# Redesigning a minibinder for a clostridial acetyltransferase

The binder covers a largely hydrophobic surface near the N-terminus of an acetyltransferase from Clostridia, made of short strands and the loop between them. A 72-residue minibinder lays its first strand alongside the target's, while a helix and the loop after it cover the neighboring residues.

Target sequence: MVLTPPVYFDHGDRISFGKHFYANTDLTILDENYVTFGDNVFLAPHVSIYTAGHPIDKDVRNLELEYAKAVTIGDNVWIGGNVVINPGVTIGSDVVIDSGSVVVKDIPSHVVAGGNPCHVIRQITDKDKNNWHTQLKEYEDDIEK

Starting binder: MEKLILQYPGGEITAYFDPDEVEKAKIEVKFKSNELGKKALEELKKLARQFKSYQKLLQVAVKKAQEYLASN

Backbone model:
Amino acid sequence: MVLTPPVYFDHGDRISFGKHFYANTDLTILDENYVTFGDNVFLAPHVSIYTAGHPIDKDVRNLELEYAKAVTIGDNVWIGGNVVINPGVTIGSDVVIDSGSVVVKDIPSHVVAGGNPCHVIRQITDKDKNNWHTQLKEYEDDIEK
Amino acid sequence: MEKLILQYPGGEITAYFDPDEVEKAKIEVKFKSNELGKKALEELKKLARQFKSYQKLLQVAVKKAQEYLASN
Repeated sequence: MVLTPPVYFDHGDRISFGKHFYANTDLTILDENYVTFGDNVFLAPHVSIYTAGHPIDKDVRNLELEYAKAVTIGDNVWIGGNVVINPGVTIGSDVVIDSGSVVVKDIPSHVVAGGNPCHVIRQITDKDKNNWHTQLKEYEDDIEK
Repeated sequence: MEKLILQYPGGEITAYFDPDEVEKAKIEVKFKSNELGKKALEELKKLARQFKSYQKLLQVAVKKAQEYLASN
């Protein structure tokens, strides 16, 4: 596990990390409920994960009520910089979340997603695999010279 | 044996530990300067207060980082 301080954990005892977790600087986790990361999760700088929120109804909210809903992130996820993940969100496996996104609902596996609100942009397919394996081959050929 | 790497400006602190024996962790401290090391130590102390699940390990790391800076 690699962390790049500063970090802020509200409780610090409700976060589960998979293997090969990496976070760049300024990670914030409000873990009023559980935050669970799968394996090979990479967080860019300034990622915020909130498990707590307040009722949308002003009269209920003014009773000083809040709720806490768990956040779950699967395996092989790359979360871009300045992404906010809201309470109760499940992000699948093999996912890329574009920088600057606000994730307000579940994100399925095998997608590139982005925006505010965050939405599926496209599927990750064998075309992406072939493209990046070709670029890897070119890189390896270049460094062998 | 598990590994935690804390990356700071100008250096890093690496812990090699058995989750069942965190007090015996091997702590490696590397910084380009004592000034950067002192700043990293302050952030490490903050992390040790906040990251409760790893607090015992991080307290071992704080002690080793303090010893490193005192001897350099």

All structures and binding outcomes here come from modeling, not measurement. Substitutions are always in the binder, and each mutant is compared with the parent sequence, the best design so far.

## Q7L/Y8V/E43L/F51W

Gln7 contacts target Val2, Leu3 and Thr4, Tyr8 rests on target Pro5, and Glu43 grazes target Pro5 and Pro6. Phe51 nestles among target Met1, Leu3, Phe9 and Phe17. What does greater hydrophobic bulk at 51 bring in this company?

Prediction: The mutant is expected to reduce affinity sharply, and the parent stays. No reliable complex emerges. Tryptophan may crowd the cluster, though any of the substitutions could contribute.

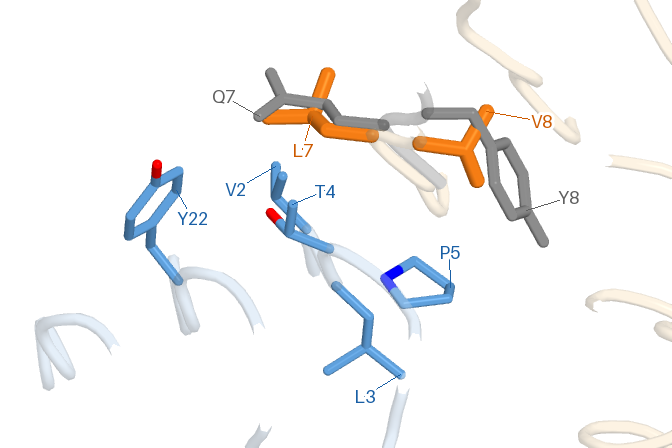
Q7L/Y8V overlaid on the parent's pose near target Val2, Leu3, Thr4 and Pro5, with old side chains gray, new ones orange and the target blue. In every panel, a dashed line is a polar contact in that particular model; the text follows the consensus of the predictions, so the two can differ.

## L6F/F51L/K52Y/S53G

Leu6 and Phe51 both touch target Leu3. Lys52 lies against target His11 and Asp13, and both it and Ser53 hydrogen-bond to the backbone of target Gly12. How does remodeling this loop fare?

Prediction: Predicted affinity decreases greatly, so nothing is kept. The pose is uncertain. Leucine may underfill Phe51's site, and glycine may loosen the loop.

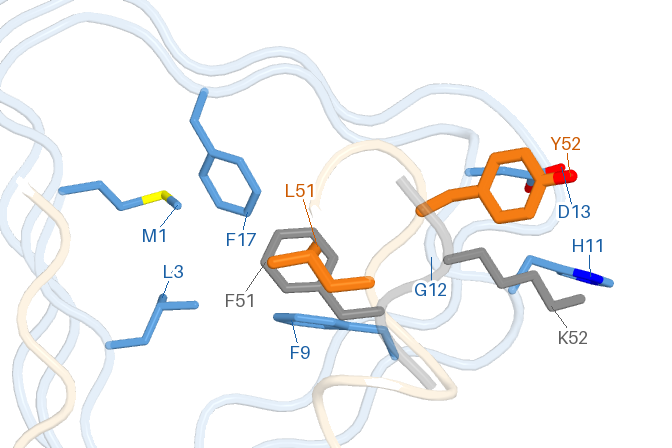
F51L/K52Y near target Leu3, Phe9, His11, Asp13 and Phe17.

## I5T/K52P/Y54F

Ile5 pairs its backbone with target Met1 and Leu3 and touches target Val2. Lys52 hydrogen-bonds to target Gly12, and Tyr54 leans on target Met1. What follows from these replacements?

Prediction: They are predicted to diminish binding severely and are dropped. Thr5 and Phe54 keep the old contacts. Pro52 touches target His11, Gly12 and Asp13, and Phe51 now reaches target Gly12, but the backbone hydrogen bond at 52 disappears. Proline has no amide hydrogen to donate, which plausibly contributes.

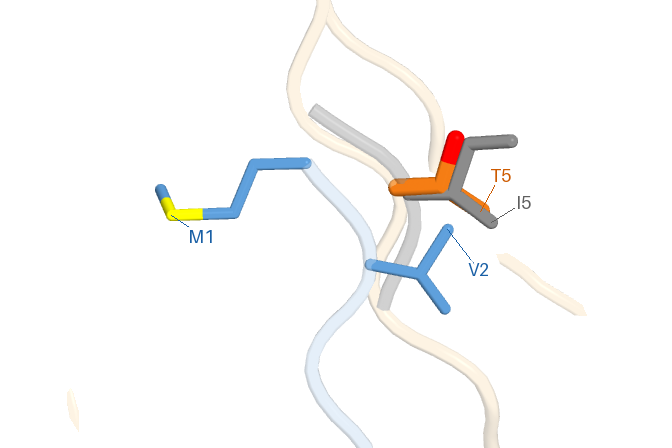
I5T beside target Met1 and Val2.

## I5M/L47A/Q50Y/K52Y

Ile5 touches target Val2, Leu47 target Val7, and Lys52 target His11 and Asp13. Gln50 lies against target Tyr8 and hydrogen-bonds to the backbone of target Phe9. How do two new tyrosines suit this region?

Prediction: The set is predicted to be very harmful and is discarded. No dependable pose results, but tyrosine may miss Gln50's hydrogen bond, and alanine offers less hydrophobic surface.

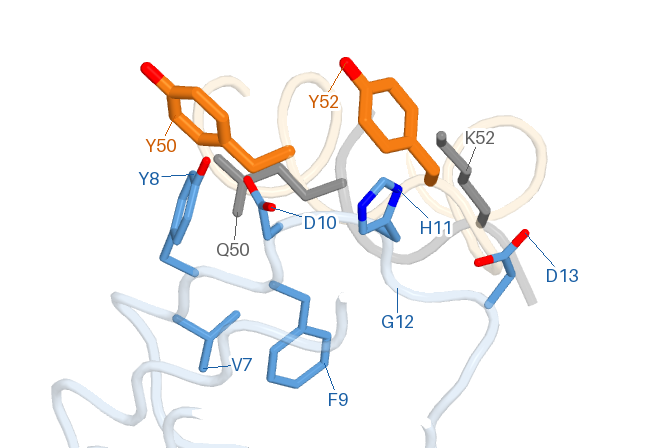
Q50Y/K52Y along target residues Val7 to Asp13.

## Q7Y/Y8N/Q50I/Y54S

Gln7 touches target Val2 and Thr4, and Gln50 bonds to target Phe9. Tyr8 and Tyr54 cover target Pro5 and Met1, respectively. What happens when polar and nonpolar groups are redistributed?

Prediction: Expected affinity falls steeply, and the parent stands. The binder cannot be placed reliably. Small polar residues probably cover proline and methionine poorly.

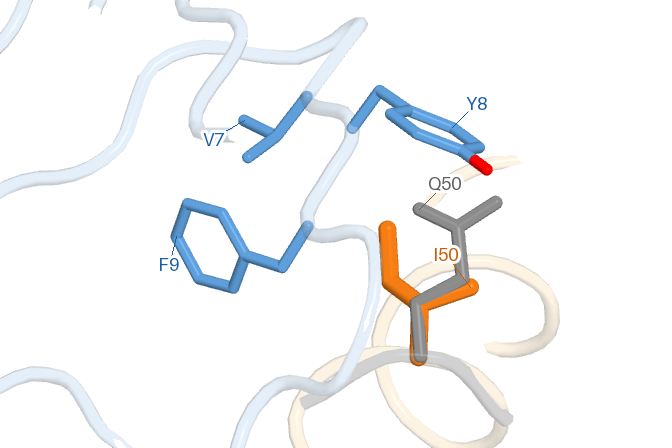
Q50I near target Val7, Tyr8 and Phe9.

## E43I/Q50I/K52L/S53Q

Glu43 brushes target Pro5 and Pro6, Gln50 bonds to target Phe9, and Lys52 and Ser53 bond to target Gly12. What is the effect of a greasier surface?

Prediction: It is expected to reduce affinity drastically and is not retained. The pose is unresolved. Isoleucine cannot make Gln50's side-chain hydrogen bond, and leucine lacks a charge to complement target Asp13.

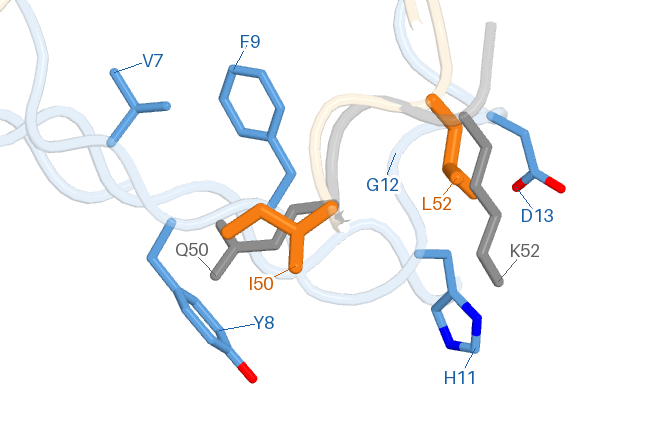
Q50I/K52L overlaid on the parent's pose near target Tyr8, Phe9, His11 and Asp13.

## L6M/Y8F/L47I/Y54T

Leu6, Tyr8, Leu47 and Tyr54 touch target Leu3, Pro5, Val7 and Met1, respectively. How do these mostly conservative substitutions perform?

Prediction: A large decrease in predicted affinity leaves the parent in place. No trustworthy complex forms. Isoleucine's branching may suit the helix less well, and threonine may leave target Met1 exposed.

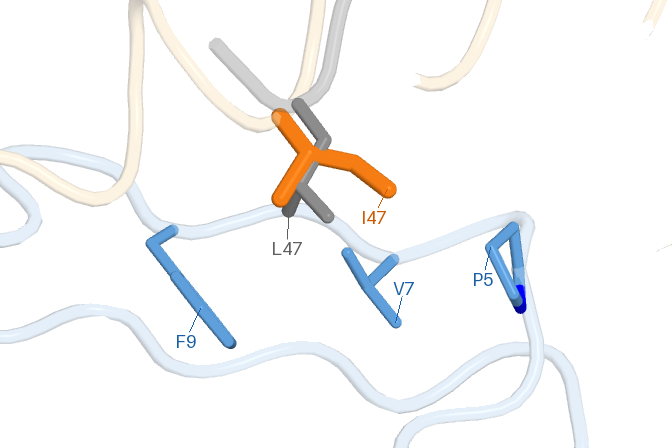
L47I near target Pro5, Val7 and Phe9.

## L4F/I5Y/Q7M/Y54S

Leu4 touches target Met1 and Leu3, Ile5 and Gln7 flank target Val2, and Tyr54 meets target Met1. What do aromatic rings do on the pairing strand?

Prediction: The mutant is predicted to diminish binding greatly and is set aside. Its placement is doubtful. The rings may disturb strand pairing, or losing Tyr54 may matter more.

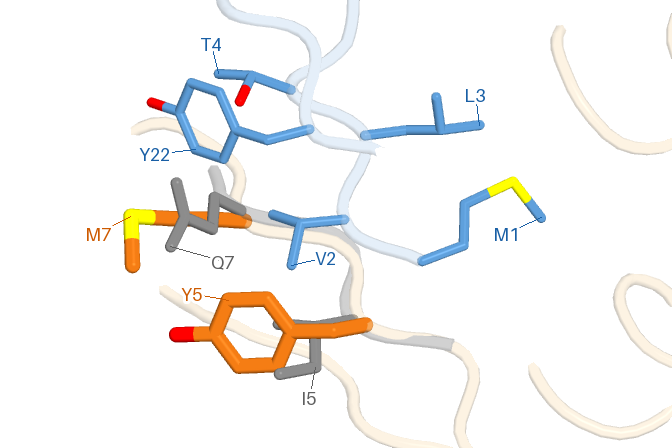
Q7M/I5Y overlaid on the parent's pose near target Met1, Val2, Leu3 and Thr4.

## K3E/Q7L/Y8M

Lys3 and Gln7 make backbone hydrogen bonds with target Met1 and Leu3, respectively. Gln7 also touches target Val2 and Thr4, and Tyr8 touches target Pro5. How does the strand respond?

Prediction: Predicted affinity is essentially unchanged, and the parent stays. Both backbone bonds survive, Leu7 keeps target Val2 but loses Thr4, and Met8 covers target Pro5. Backbone pairing probably allows some side-chain freedom here.

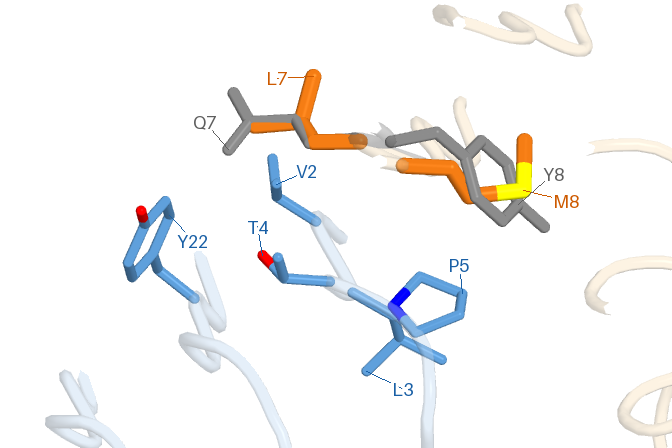
Q7L/Y8M near target Val2, Leu3, Thr4 and Pro5.

## K3M/L4R/L47F/F51Y

Lys3 pairs with target Met1, Leu4 and Phe51 touch target Met1 and Leu3, and Leu47 meets target Val7. How does this patch receive a charge and a hydroxyl?

Prediction: The substitutions are expected to reduce affinity heavily, and none is kept. With no credible pose, one can only suspect that burying these polar groups is costly.

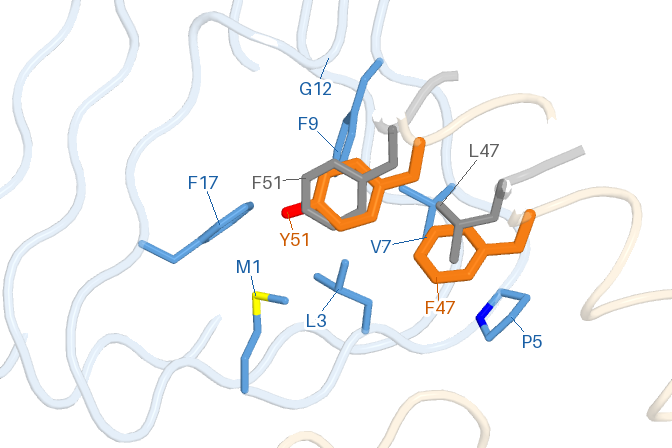
F51Y/L47F near target Leu3, Val7, Phe9 and Phe17.

## K3Y/E43K/F51M/Y54R

Lys3, Phe51 and Tyr54 all meet target Met1, while Glu43 skims target Pro5 and Pro6. What comes of putting flexible chains at 51 and 54?

Prediction: Modeled binding weakens sharply, so the parent remains. The pose is unreliable. Methionine may not reproduce Phe51's fit against target Phe9 and Phe17.

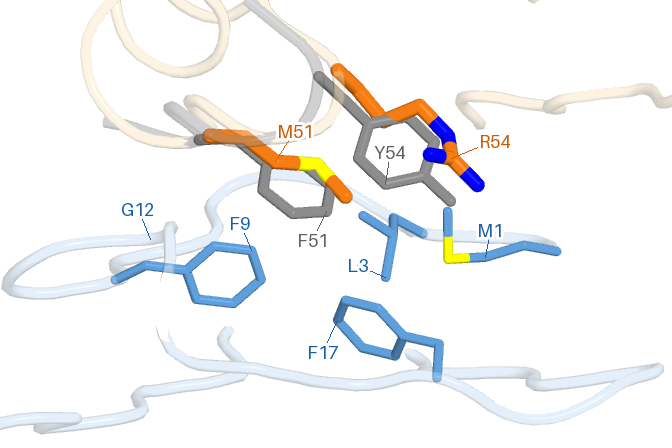
F51M/Y54R near target Met1, Leu3, Phe9 and Phe17.

## Q7K/V60K/N72Q

Gln7 touches target Val2 and Thr4 and pairs with target Leu3. Val60 and Asn72 have no lasting target contact. What does added positive charge do?

Prediction: The mutant is predicted to be harmless but no real gain, and is not adopted. Lys7 preserves glutamine's contacts, probably through its similarly long stem. Lys60 and Gln72 stay off the interface.

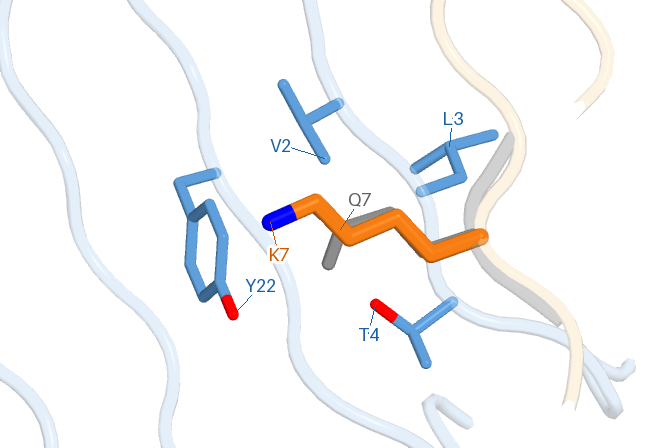
Q7K near target Val2, Leu3 and Thr4.

## E2R/Y8F/A15M/G37A

Tyr8 rests on target Pro5, whereas Glu2, Ala15 and Gly37 make no steady target contact. What happens when most substitutions lie outside the interface?

Prediction: Predicted affinity decreases greatly, and the mutant is dropped. The complex is uncertain, and the parent's contacts do not explain why.

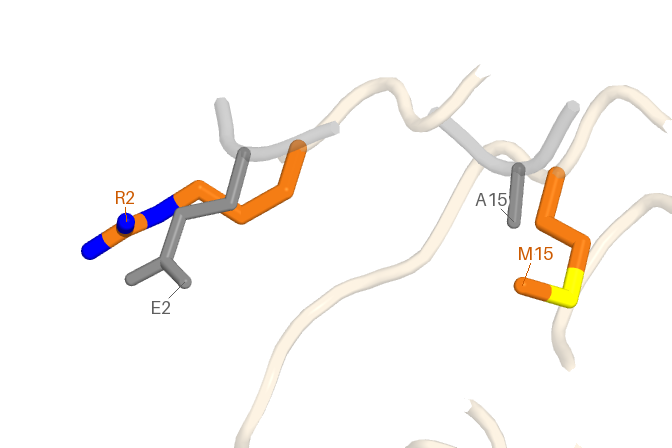
E2R/A15M overlaid on the parent's pose, with no target residue close enough to show.

## K3E/Y8F/A15M

Lys3 pairs with target Met1, Tyr8 touches target Pro5, and Ala15 sits off the interface on the second strand. How do these previously seen substitutions combine?

Prediction: The combination is expected to enhance affinity and becomes the parent sequence. Glu3 keeps the backbone bond, Phe8 covers target Pro5, and Met15 makes no steady contact. Gln7 loses target Thr4. These contacts do not explain the gain, and no substitution can be credited alone. The preceding mutant's loss likely involves E2R, G37A or the absence of K3E.

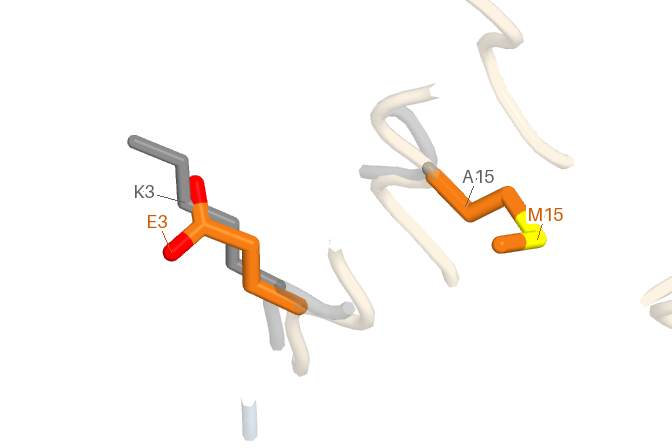
K3E/A15M, with no target residue close enough to show.

## E3W/L4I/L6S/L47F

In the new parent, Glu3 pairs with target Met1, Leu4 and Leu6 touch target Leu3, and Leu47 meets target Val7. What follows from replacing these leucines along with Glu3?

Prediction: This is predicted to be highly harmful and is discarded. No convincing pose appears. Serine probably gives target Leu3 too little hydrophobic cover.

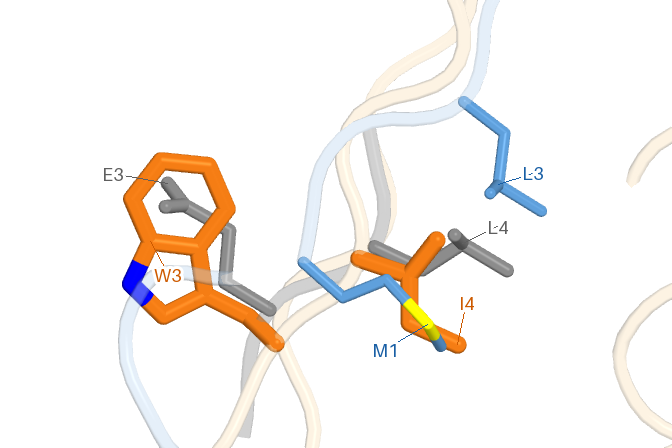
E3W/L4I overlaid on the parent's pose beside target Met1 and Leu3.

## L6Y/F51Y/K52A

Leu6 and Phe51 touch target Leu3, and Lys52 lies along target His11 and Asp13. How do two tyrosines and a shorter side chain fare?

Prediction: They are predicted to diminish binding steeply, leaving the parent unchanged. The pose is in doubt. The hydroxyls may lack partners, and alanine gives up lysine's reach and charge.

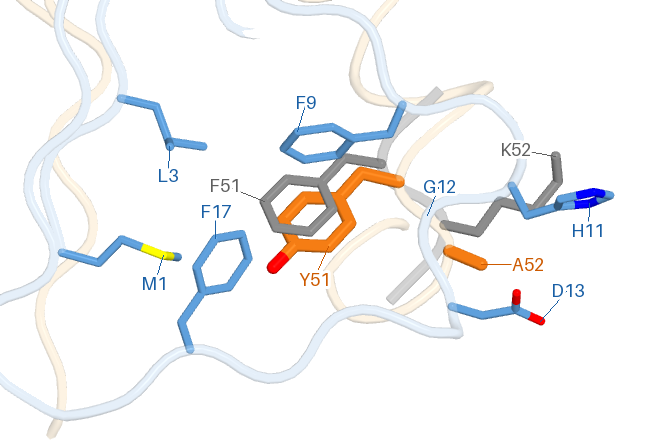
F51Y/K52A near target Leu3, Phe9, His11, Asp13 and Phe17.

## L36F/K39E/V60R/K64A

Leu36 and Lys39 lie on the first helix, Val60 and Lys64 on the second. None steadily touches the target. What effect do their replacements have?

Prediction: The mutant is predicted to boost binding and becomes the parent sequence. The new residues also stay off the interface, so direct contacts offer no explanation. An effect on the binder's own fold is possible.

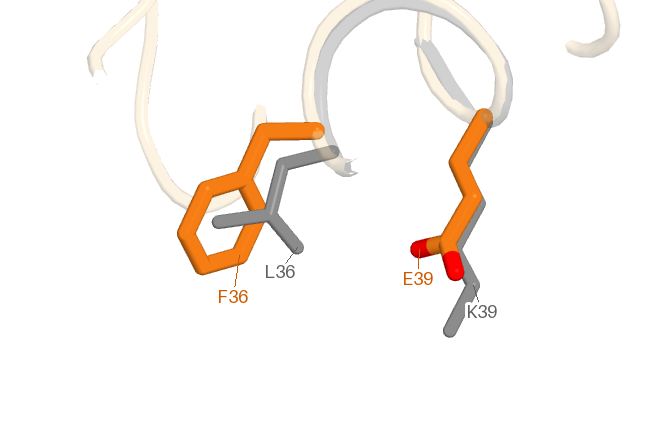
L36F/K39E, with no target residue close enough to show.

## The resulting design

The best design carries K3E/Y8F/A15M/L36F/K39E/V60R/K64A. Its predicted affinity is far above that of the start, and its interface is confidently modeled. Glu43 now rests against target Pro6, and Leu47 reaches target Phe9 as well as Val7.

Final binder: MEELILQFPGGEITMYFDPDEVEKAKIEVKFKSNEFGKEALEELKKLARQFKSYQKLLQRAVKAAQEYLASN

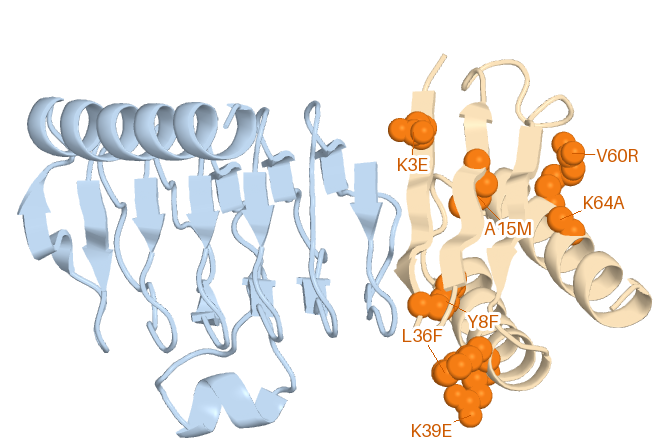
The final complex, with the target pale blue, the binder pale orange and side chains that differ from the start as orange spheres.

## What this target asks of a binder

The predictions favor a strand whose positions 3, 5 and 7 pair their backbones with target Met1 and Leu3, supported by aliphatic Leu4, Ile5 and Leu6. Position 3 accepts lysine or glutamate, and 7 accepts glutamine, leucine or lysine. Position 8 suits an aromatic ring or methionine over target Pro5.

They also favor Phe51 among target Met1, Leu3, Phe9 and Phe17, with Leu47 against target Val7 and aromatic Tyr54 on target Met1. The polar edge suits Gln50, which hydrogen-bonds to target Phe9, and Lys52 and Ser53, which bond to target Gly12.

The predictions argue against proline at 52, polar groups in the hydrophobic cluster, and resizing several of its side chains together. Because substitutions always come in groups, these preferences are inferences. Both predicted gains come from mutants that leave the cluster intact and include changes away from the interface.